# Substitutions in a nanobody designed against a DUF4336 protein

The target was a DUF4336 domain-containing protein from Alphaproteobacteria, and the sequence used may represent only one of its domains. The binder was a nanobody (VHH). All structures and binding effects described here came from computation, and none was measured experimentally.

Target sequence: MTSFIPYAPLNVPKPFGEDIWIVDGPEIRMDFGPGSFPFPTRMTVVRVDGALWIHSPIAPDEALFDAIDRLGTVAWLVAPNSIHYWYVADWQERYPGARTAAVPGLDTKAKRPFRIDAWLGDAIDGWPEPVDTILVPGTTVTEAVFFHRPSRTVLLTDLIENFEPQRARSALTRSIIRLAGVAHLRGRTPPDMRLTFWPKRSAVRAAVEGILDWDCERVVMAHGLPYDSGGAAELRRALGWAV

Starting nanobody: QVQLVESGGGLVQAGGSLRLSCAASGRIEDIKYMGWFRQAPGKEREIVGAIFRNGKRSYYADSVRGRVTISRDYAQNTVYLQMNSLKPEDTAVYYCAAGGRNSALDVGSEDGYAYWGQGTQVTVSS

Predicted starting complex, target first:
Amino acid sequence: MTSFIPYAPLNVPKPFGEDIWIVDGPEIRMDFGPGSFPFPTRMTVVRVDGALWIHSPIAPDEALFDAIDRLGTVAWLVAPNSIHYWYVADWQERYPGARTAAVPGLDTKAKRPFRIDAWLGDAIDGWPEPVDTILVPGTTVTEAVFFHRPSRTVLLTDLIENFEPQRARSALTRSIIRLAGVAHLRGRTPPDMRLTFWPKRSAVRAAVEGILDWDCERVVMAHGLPYDSGGAAELRRALGWAV
Amino acid sequence: QVQLVESGGGLVQAGGSLRLSCAASGRIEDIKYMGWFRQAPGKEREIVGAIFRNGKRSYYADSVRGRVTISRDYAQNTVYLQMNSLKPEDTAVYYCAAGGRNSALDVGSEDGYAYWGQGTQVTVSS
Repeated sequence: MTSFIPYAPLNVPKPFGEDIWIVDGPEIRMDFGPGSFPFPTRMTVVRVDGALWIHSPIAPDEALFDAIDRLGTVAWLVAPNSIHYWYVADWQERYPGARTAAVPGLDTKAKRPFRIDAWLGDAIDGWPEPVDTILVPGTTVTEAVFFHRPSRTVLLTDLIENFEPQRARSALTRSIIRLAGVAHLRGRTPPDMRLTFWPKRSAVRAAVEGILDWDCERVVMAHGLPYDSGGAAELRRALGWAV
Repeated sequence: QVQLVESGGGLVQAGGSLRLSCAASGRIEDIKYMGWFRQAPGKEREIVGAIFRNGKRSYYADSVRGRVTISRDYAQNTVYLQMNSLKPEDTAVYYCAAGGRNSALDVGSEDGYAYWGQGTQVTVSS
């Protein structure tokens, strides 16, 4: 039994905008010292001229791979922070011709090794033209944020969490979500994560100003309900602490 | 492939105002953001501020917040730096710079900028 009611169906690419799909994956548990917390997983797929760019690959599944193969040729695998890299190695095995981009430092921090072909934050040869990148630098976790220009979608990972409390099966989990302030309709940066950005607050402010400049329509994050409209206003509210 | 030309520098009295211009030409579609840097004698070059591609947001260094404004004229591909309440400490060569399409966004560091102008001198007298 999962801790959250899933966004069914799982492992199925769901259209989110022009040439962009979200794929909801199985729940995993993340350790936090003496305990753990359940997190539903999510991958985002962008297609540019038949080539697929895969953000935060989820657990391997044969039906998922078949569906991805029908969408196009996997060209890029993306590890957008030091947390959402776990399955990259499995996707490299399935798609050995794909290139992998990762946030800086992941070559030494990753507990499951994988090949890194490019560093997010640098100029990258062959990067999909309509995908813009901004790094939000942190002391514990740096997150790469992306903008897909054709669909006007901002891709976040953990920078905003937007859980629906009604999907949590236990009262304890619902209480944690509400106390952390990460409940939909007012998803936010978790308070403990905000503290880790403080030492680099000027660089974080610059990055968030760049993200807000995109004036997006849609927002997807790793955890919770995406915004399929009104994304610019939701980002201004959720990231206002940084500017 | 992108050329940047600054203008508008000169001598100004303390407390005065000055507007610098930066005209961009060439492959303007490659520009992600534009910034202004300055270098005072004997000091390292430092960020003043930046304006992002869509013009919806700007970034300003703490040392100049409230005294400067960056704006764009899209028809002329020109970025302006309006400086008010000028102080002798603002005396420097001011450089226009631009970040490329595939560059990491690091608006506070020279490394985030691929294209540079030649600079324009601003002198603030007491």

Residues are numbered sequentially along each chain, without an antibody numbering scheme. The site comprised a helical stretch of the target running from Ser202 to Trp214, a strand from Asp132 to Leu135, and a loop around Gly121 to Ile124. In the starting model, the nanobody's CDR2 and adjacent framework lay along the helical stretch, while CDR3 reached toward the strand and loop. All substitutions were in the nanobody, and each mutant was built on and compared with the running best.

## 1. L105Y

Leu105, in CDR3, packed against Ile134 of the target strand. Its replacement with tyrosine was predicted to help binding, and the mutant became the running best. Tyr105 only grazed target Gly121, Ile134 and Leu135. An aromatic ring offers a broader surface than leucine, but these light contacts did not explain the gain.

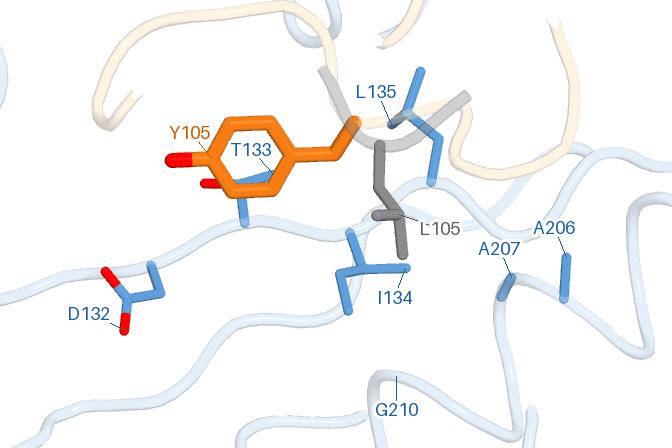
L105Y near target Asp132 to Leu135, Ala206, Ala207 and Gly210, with the old side chain in gray, the new one in orange and target residues in blue. Throughout, dashed lines are the polar contacts of just the one model drawn; a bond that most other predictions lack is treated as absent in the text.

## 2. R53T

Arg53, in CDR2, lay close to the like charge of target Arg149. With threonine in its place, predicted binding was poorer, and arginine was retained. Thr53 made only marginal contact with target Asp213, and Tyr105 gained packing on target Leu135. Removing a repulsion would ordinarily help, so the arginine may have contributed something that outweighed it.

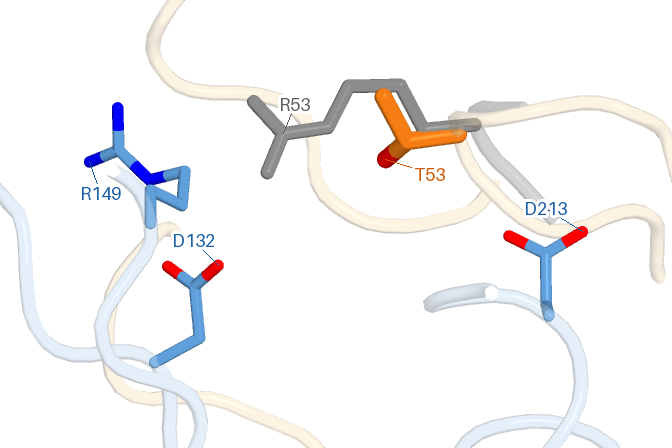
R53T with target Asp132, Arg149 and Asp213.

## 3. N102S

Asn102, in CDR3, brushed Asp122, Ala123 and Ile124 of the target loop. The predicted affinity conferred by N102S exceeded that of the running best, and the substitution was carried forward. Ser102 packed on target Ala123, Ser103 packed on target Trp127, and both Ser103 and Tyr105 gained backbone-to-backbone hydrogen bonds with target Thr133. The smaller side chain probably let CDR3 settle closer to the strand.

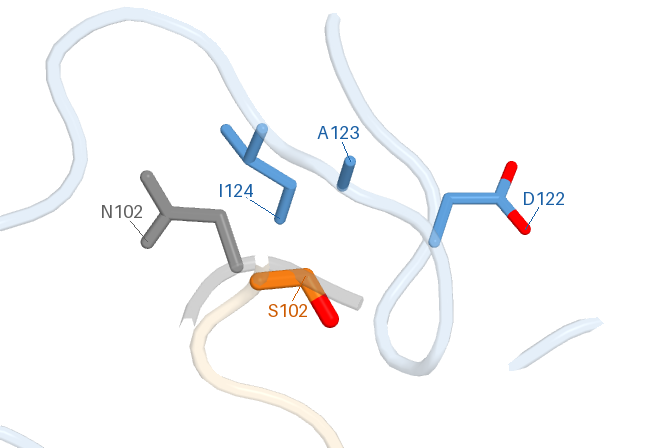
N102S with target Asp122, Ala123 and Ile124.

## 4. S58A and G108V

Ser58, in CDR2, lay at the edge of contact with target Glu209, and Gly108, in CDR3, had no persistent target contact. Together, the substitutions were predicted to help binding greatly, and both entered the running best. Ala58 remained marginal to Glu209, and Val108 just reached target Ala206. Ser103 gained a backbone-to-backbone hydrogen bond with target Asp122 and packing on Ile124, while Tyr105 lost its packing on target Asp132. Replacing a flexible glycine may have steadied CDR3, but neither substitution was tested alone, so the gain could not be assigned.

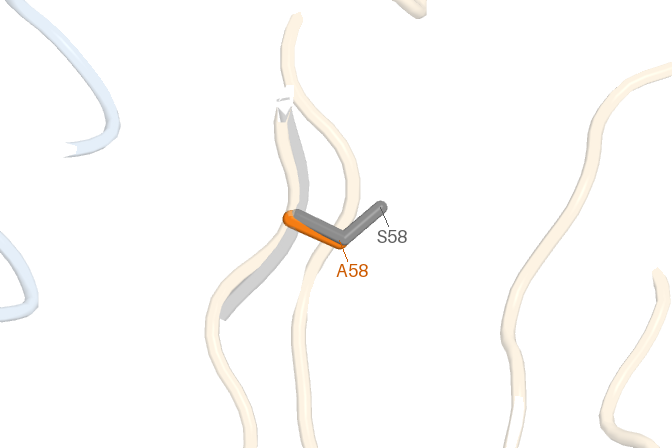
S58A, with no target residue close enough to be drawn.

## 5. S103R

Ser103, in CDR3, hydrogen-bonded to the backbone of target Gly121 and Asp122, packed on Ile124, and bonded through its own backbone to Thr133. When arginine was introduced, modelled binding was poorer, and serine was kept. Arg103 packed on target Asp122 and Ala123 but made none of the earlier hydrogen bonds. Although an aspartate lay nearby, the position appeared to suit a short hydroxyl side chain better than a long cationic one.

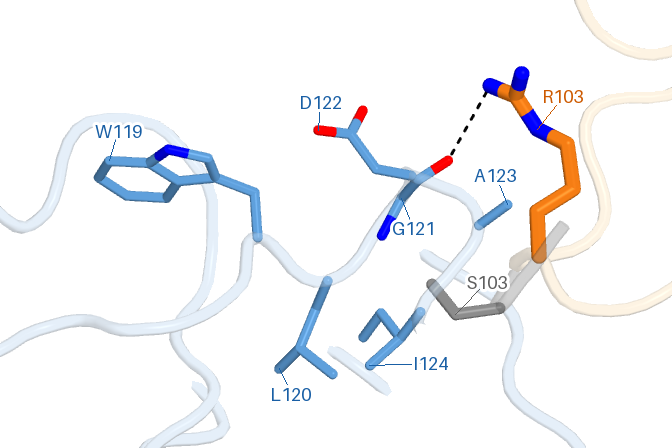
S103R with the target loop from Trp119 to Ile124.

## 6. R57I

Arg57, in CDR2, packed on target Glu209, Leu212 and Asp213, formed a salt bridge with Glu209, and made a backbone hydrogen bond to Asp213. The predicted affinity with R57I trailed far behind that of the running best, and the mutant was set aside. It could not be placed on the target with confidence. Isoleucine has neither the charge nor the reach of arginine, and both probably mattered on this acidic helix.

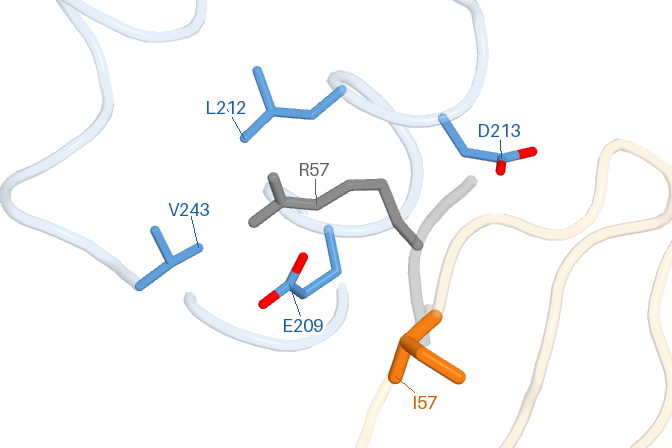
R57I laid onto the earlier design's pose, with target Glu209, Leu212, Asp213 and Val243.

## 7. R53S

Arg53 of CDR2, still close to target Arg149, was changed to serine. This was predicted to hurt binding, and the running best stood. Ser53 only skimmed target Asp213. Ser103 lost its backbone-to-backbone bond with target Asp122 and its packing on Ile124, and Tyr105 lost a hydrogen bond to target Trp214. These losses suggested that Arg53 helped to maintain the seating of CDR3.

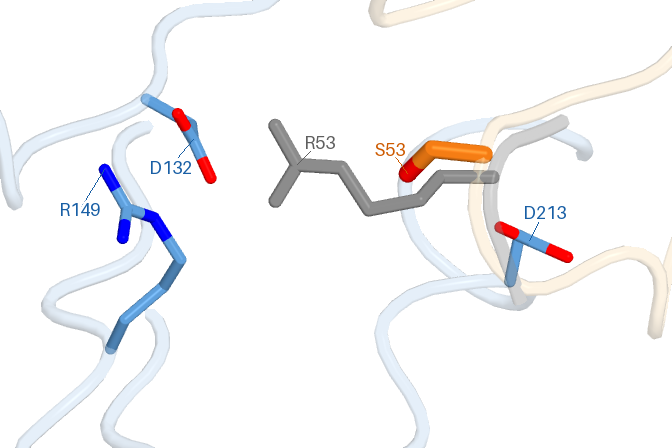
R53S with target Asp132, Arg149 and Asp213.

## 8. R53N and Y105L

Arg53 neighbored target Arg149, while Tyr105 paired with the backbone of target Thr133, packed on Ile134 and hydrogen-bonded to Trp214. With both substitutions made, binding was expected to be poorer, and neither was adopted. Asn53 had only slight contact with target Asp213. Leu105 kept the strand contacts but lacked the bond to Trp214, and Lys32 of CDR1 lost a salt bridge with target Asp132. Earlier comparisons had favored both arginine at 53 and tyrosine at 105, so either change could have contributed.

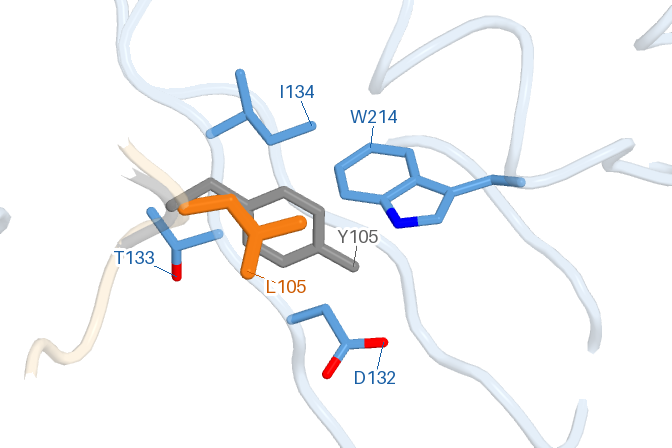
Y105L with target Asp132, Thr133, Ile134 and Trp214.

## 9. S103K

Ser103, which hydrogen-bonded to target Gly121, Asp122 and Thr133 and packed on Ile124, was replaced with lysine. The computed affinity fell below that of the running best, and serine was again kept. Lys103 merely packed on target Ala123. As with arginine, the long basic side chain seemed unable to sit close enough to the loop to preserve the hydrogen bonds.

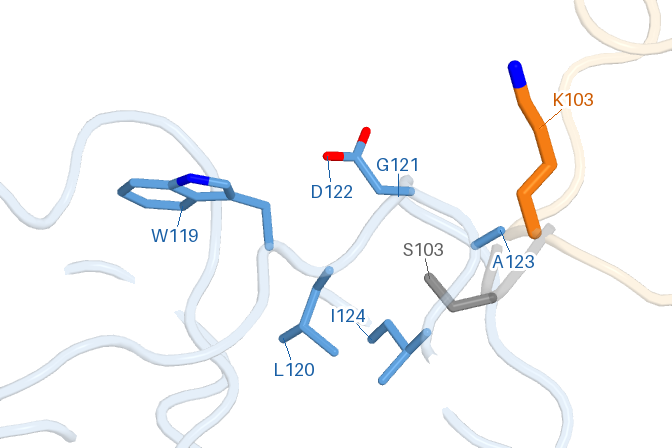
S103K with the target loop from Trp119 to Ile124.

## 10. A58K

Ala58, in CDR2, made only glancing contact with target Glu209. Lysine here was predicted to hurt binding severely and was not carried forward. No reliable pose was obtained, and the sparse contacts of alanine did not explain so large a loss. One possibility was that the longer side chain disturbed the nanobody's own structure beside Arg57.

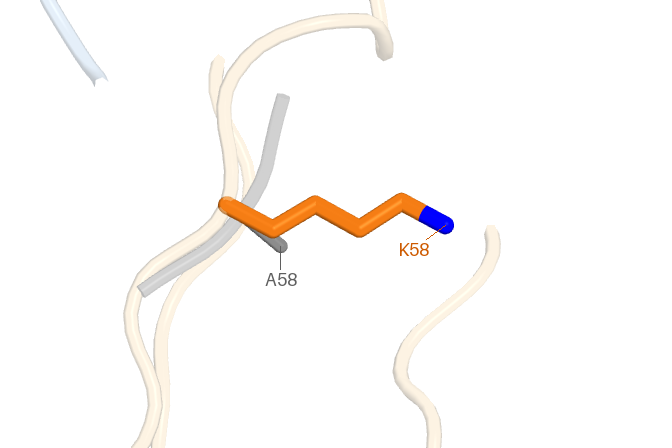
A58K laid onto the earlier design's pose, with no target residue close enough to be drawn.

## 11. F52Y and G55R

In CDR2, Phe52 packed on target Glu209, Gly210 and Asp213, and Gly55 made a backbone hydrogen bond to Asp213. When both were replaced, predicted binding was far poorer, and the running best was unchanged. The complex could not be modelled confidently. An added hydroxyl may have crowded the helix, or arginine may have strained a turn suited to glycine, but the effects were not separated.

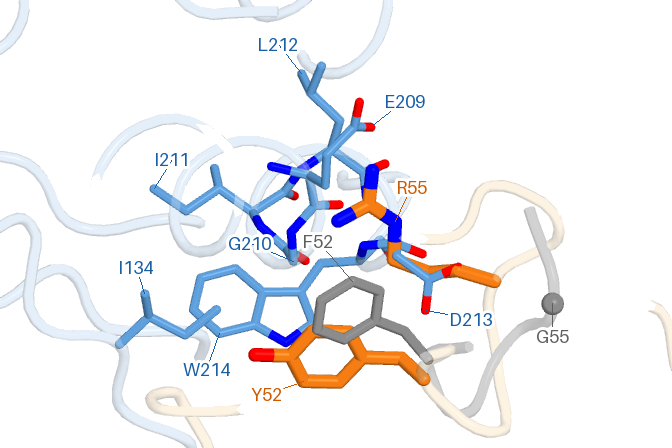
F52Y and G55R laid onto the earlier design's pose, with target Ile134 and Glu209 to Trp214.

## 12. A104V

Ala104, in CDR3, packed on target Thr133. The predicted affinity conferred by A104V roughly equalled that of the running best, which was retained. Val104 packed on target Gly121 instead. Lys32 and Tyr105 gained packing on target Asp132, Tyr105 also packed on Trp214, and Arg53 was no longer close to target Arg149. However, Ser103 lost its hydrogen bonds with target Asp122, and the gains and losses apparently cancelled.

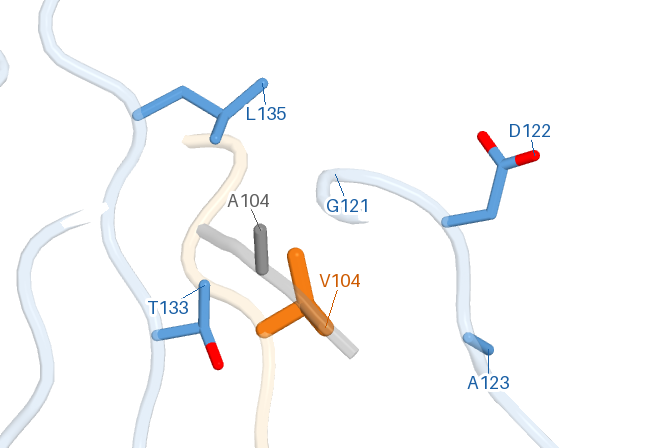
A104V with target Gly121 to Ala123, Thr133 and Leu135.

## 13. R57Y and S102V

Arg57 lay across target Glu209, Leu212 and Asp213, with a salt bridge to Glu209, whereas Ser102 lightly touched target Gly121 to Ala123. The pair of substitutions was predicted to hurt binding greatly and was discarded. Tyr57 preserved the packing and the backbone bond to Asp213 but not the salt bridge, and Val102 touched the same residues as serine had. The lost charge pair was a plausible cause, consistent with R57I, although a contribution from S102V could not be excluded.

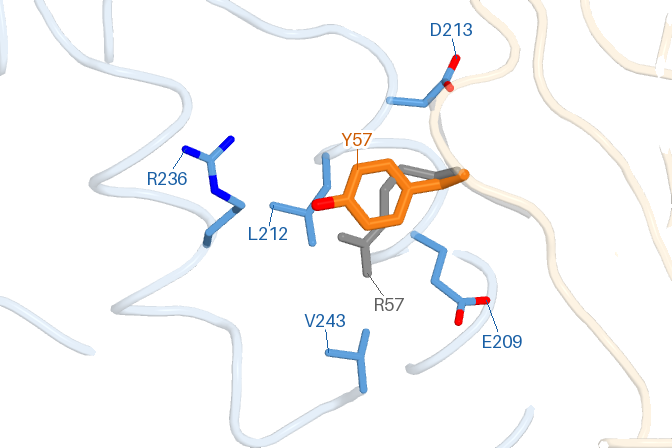
R57Y with target Glu209, Leu212, Asp213, Arg236 and Val243.

## 14. G55M

Gly55, in CDR2, hydrogen-bonded through its backbone to target Asp213. With methionine at this position, binding was expected to be poorer, and glycine was retained. Met55 kept the bond, and Asn54 gained packing on Asp213, so the contacts did not account for the decline. Glycine adopts backbone angles that are costly for other residues, and the CDR2 turn may have depended on this.

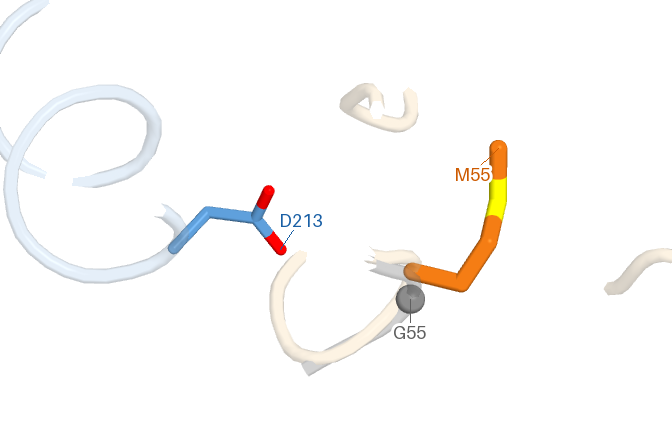
G55M with target Asp213.

## 15. G55R and A58K

Gly55 supplied a backbone bond to target Asp213, and Ala58 scarcely reached target Glu209. The modelled affinity of the double mutant trailed far behind that of the running best, and it was set aside. Its position on the target was uncertain. A58K alone had produced a similar result, so little could be inferred about G55R. Adding positive charge near the acidic helix was evidently not enough in itself.

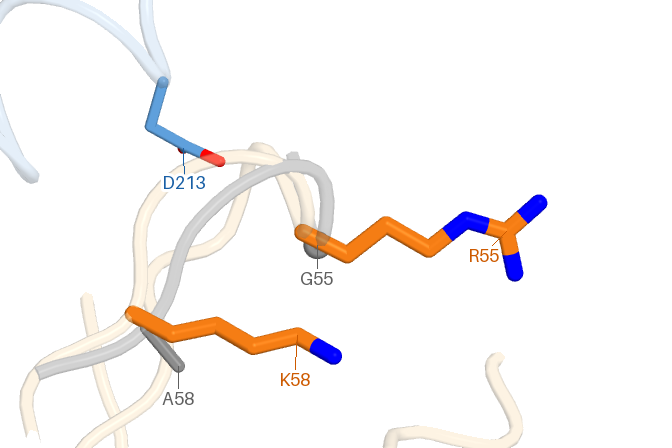
G55R and A58K laid onto the earlier design's pose, with target Asp213.

## 16. G55H and R57V

Gly55 and Arg57 both made backbone hydrogen bonds to target Asp213, and Arg57 also packed along the helix and formed the salt bridge with Glu209. Replacing them was predicted to hurt binding severely, and the running best stood. No dependable pose emerged. The result agreed with the preferences already seen for glycine at 55 and arginine at 57, without showing which weighed more.

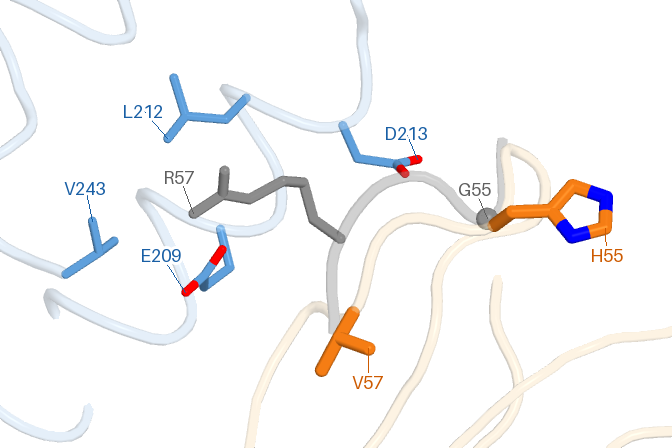
G55H and R57V laid onto the earlier design's pose, with target Glu209, Leu212, Asp213 and Val243.

## 17. D106I

Asp106, in CDR3, had no lasting contact with the target. When isoleucine was introduced, predicted binding was better, and the mutant became the running best. Ile106 packed on target Leu135 and Pro137. Arg53 gained packing on target Arg149, and Asn54 packed on target Asp213 and hydrogen-bonded to the backbone of Trp214, while Tyr105 lost its bonds to target Thr133 and Trp214. Exchanging an unpaired carboxylate for a hydrophobic side chain probably allowed CDR3 to cover a nonpolar patch it had left unused.

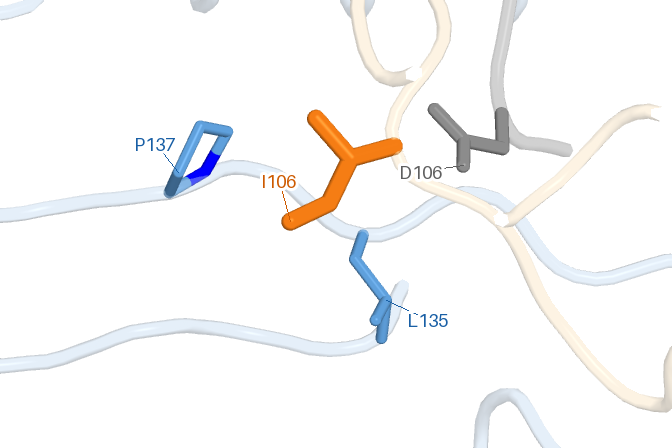
D106I with target Leu135 and Pro137.

## The final design

The best design overall carried S58A, N102S, L105Y, D106I and G108V. Its interface was modelled with confidence, and its predicted binding was far better than that of the starting nanobody.

Final nanobody: QVQLVESGGGLVQAGGSLRLSCAASGRIEDIKYMGWFRQAPGKEREIVGAIFRNGKRAYYADSVRGRVTISRDYAQNTVYLQMNSLKPEDTAVYYCAAGGRSSAYIVVSEDGYAYWGQGTQVTVSS

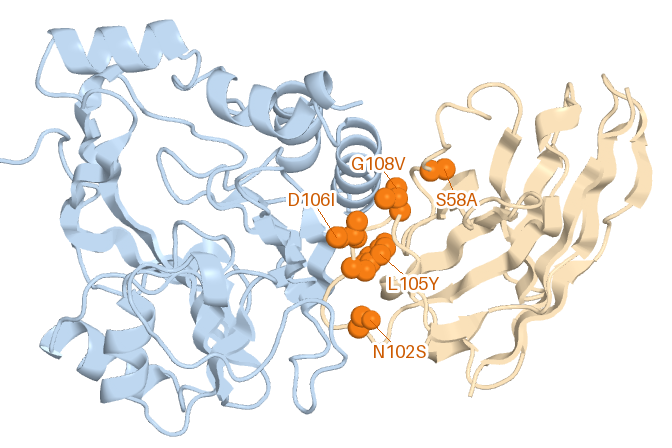
The whole final complex, with the target in pale blue, the binder in pale orange and the side chains that differ from the start as orange spheres.

## What the predictions favored at this site

On the target's acidic helix, the predictions favored the original polar contacts of CDR2. The backbones of nanobody residues 54 to 57 converged on target Asp213, with glycine preferred at 55. Arg57 supplied both packing and a salt bridge to target Glu209, Lys56 paired with target Asp215, and Phe52 lay against the helix. Arginine was also preferred at 53 despite its proximity to target Arg149, possibly because it could pair with target Asp132, as it and Lys32 did in the final model. Tyr59, Tyr60 and Asp62 of the nanobody extended the interface to target Arg205 but were never varied.

In CDR3, the predictions favored serines at 102 and 103 against the backbone of the target loop, with alanine or valine acceptable at 104. Larger, mostly hydrophobic side chains suited the adjoining surface: Tyr105 on target Ile134, and Ile106 on target Leu135 and Pro137. Val107 and Val108 rested on target Ala206 and Ala203, although the benefit of Val108 was seen only together with Ala58.

The changes to avoid, according to the predictions, were long basic residues at 103, lysine at 58, bulky residues at 55, small polar residues at 53 and, above all, uncharged replacements for Arg57.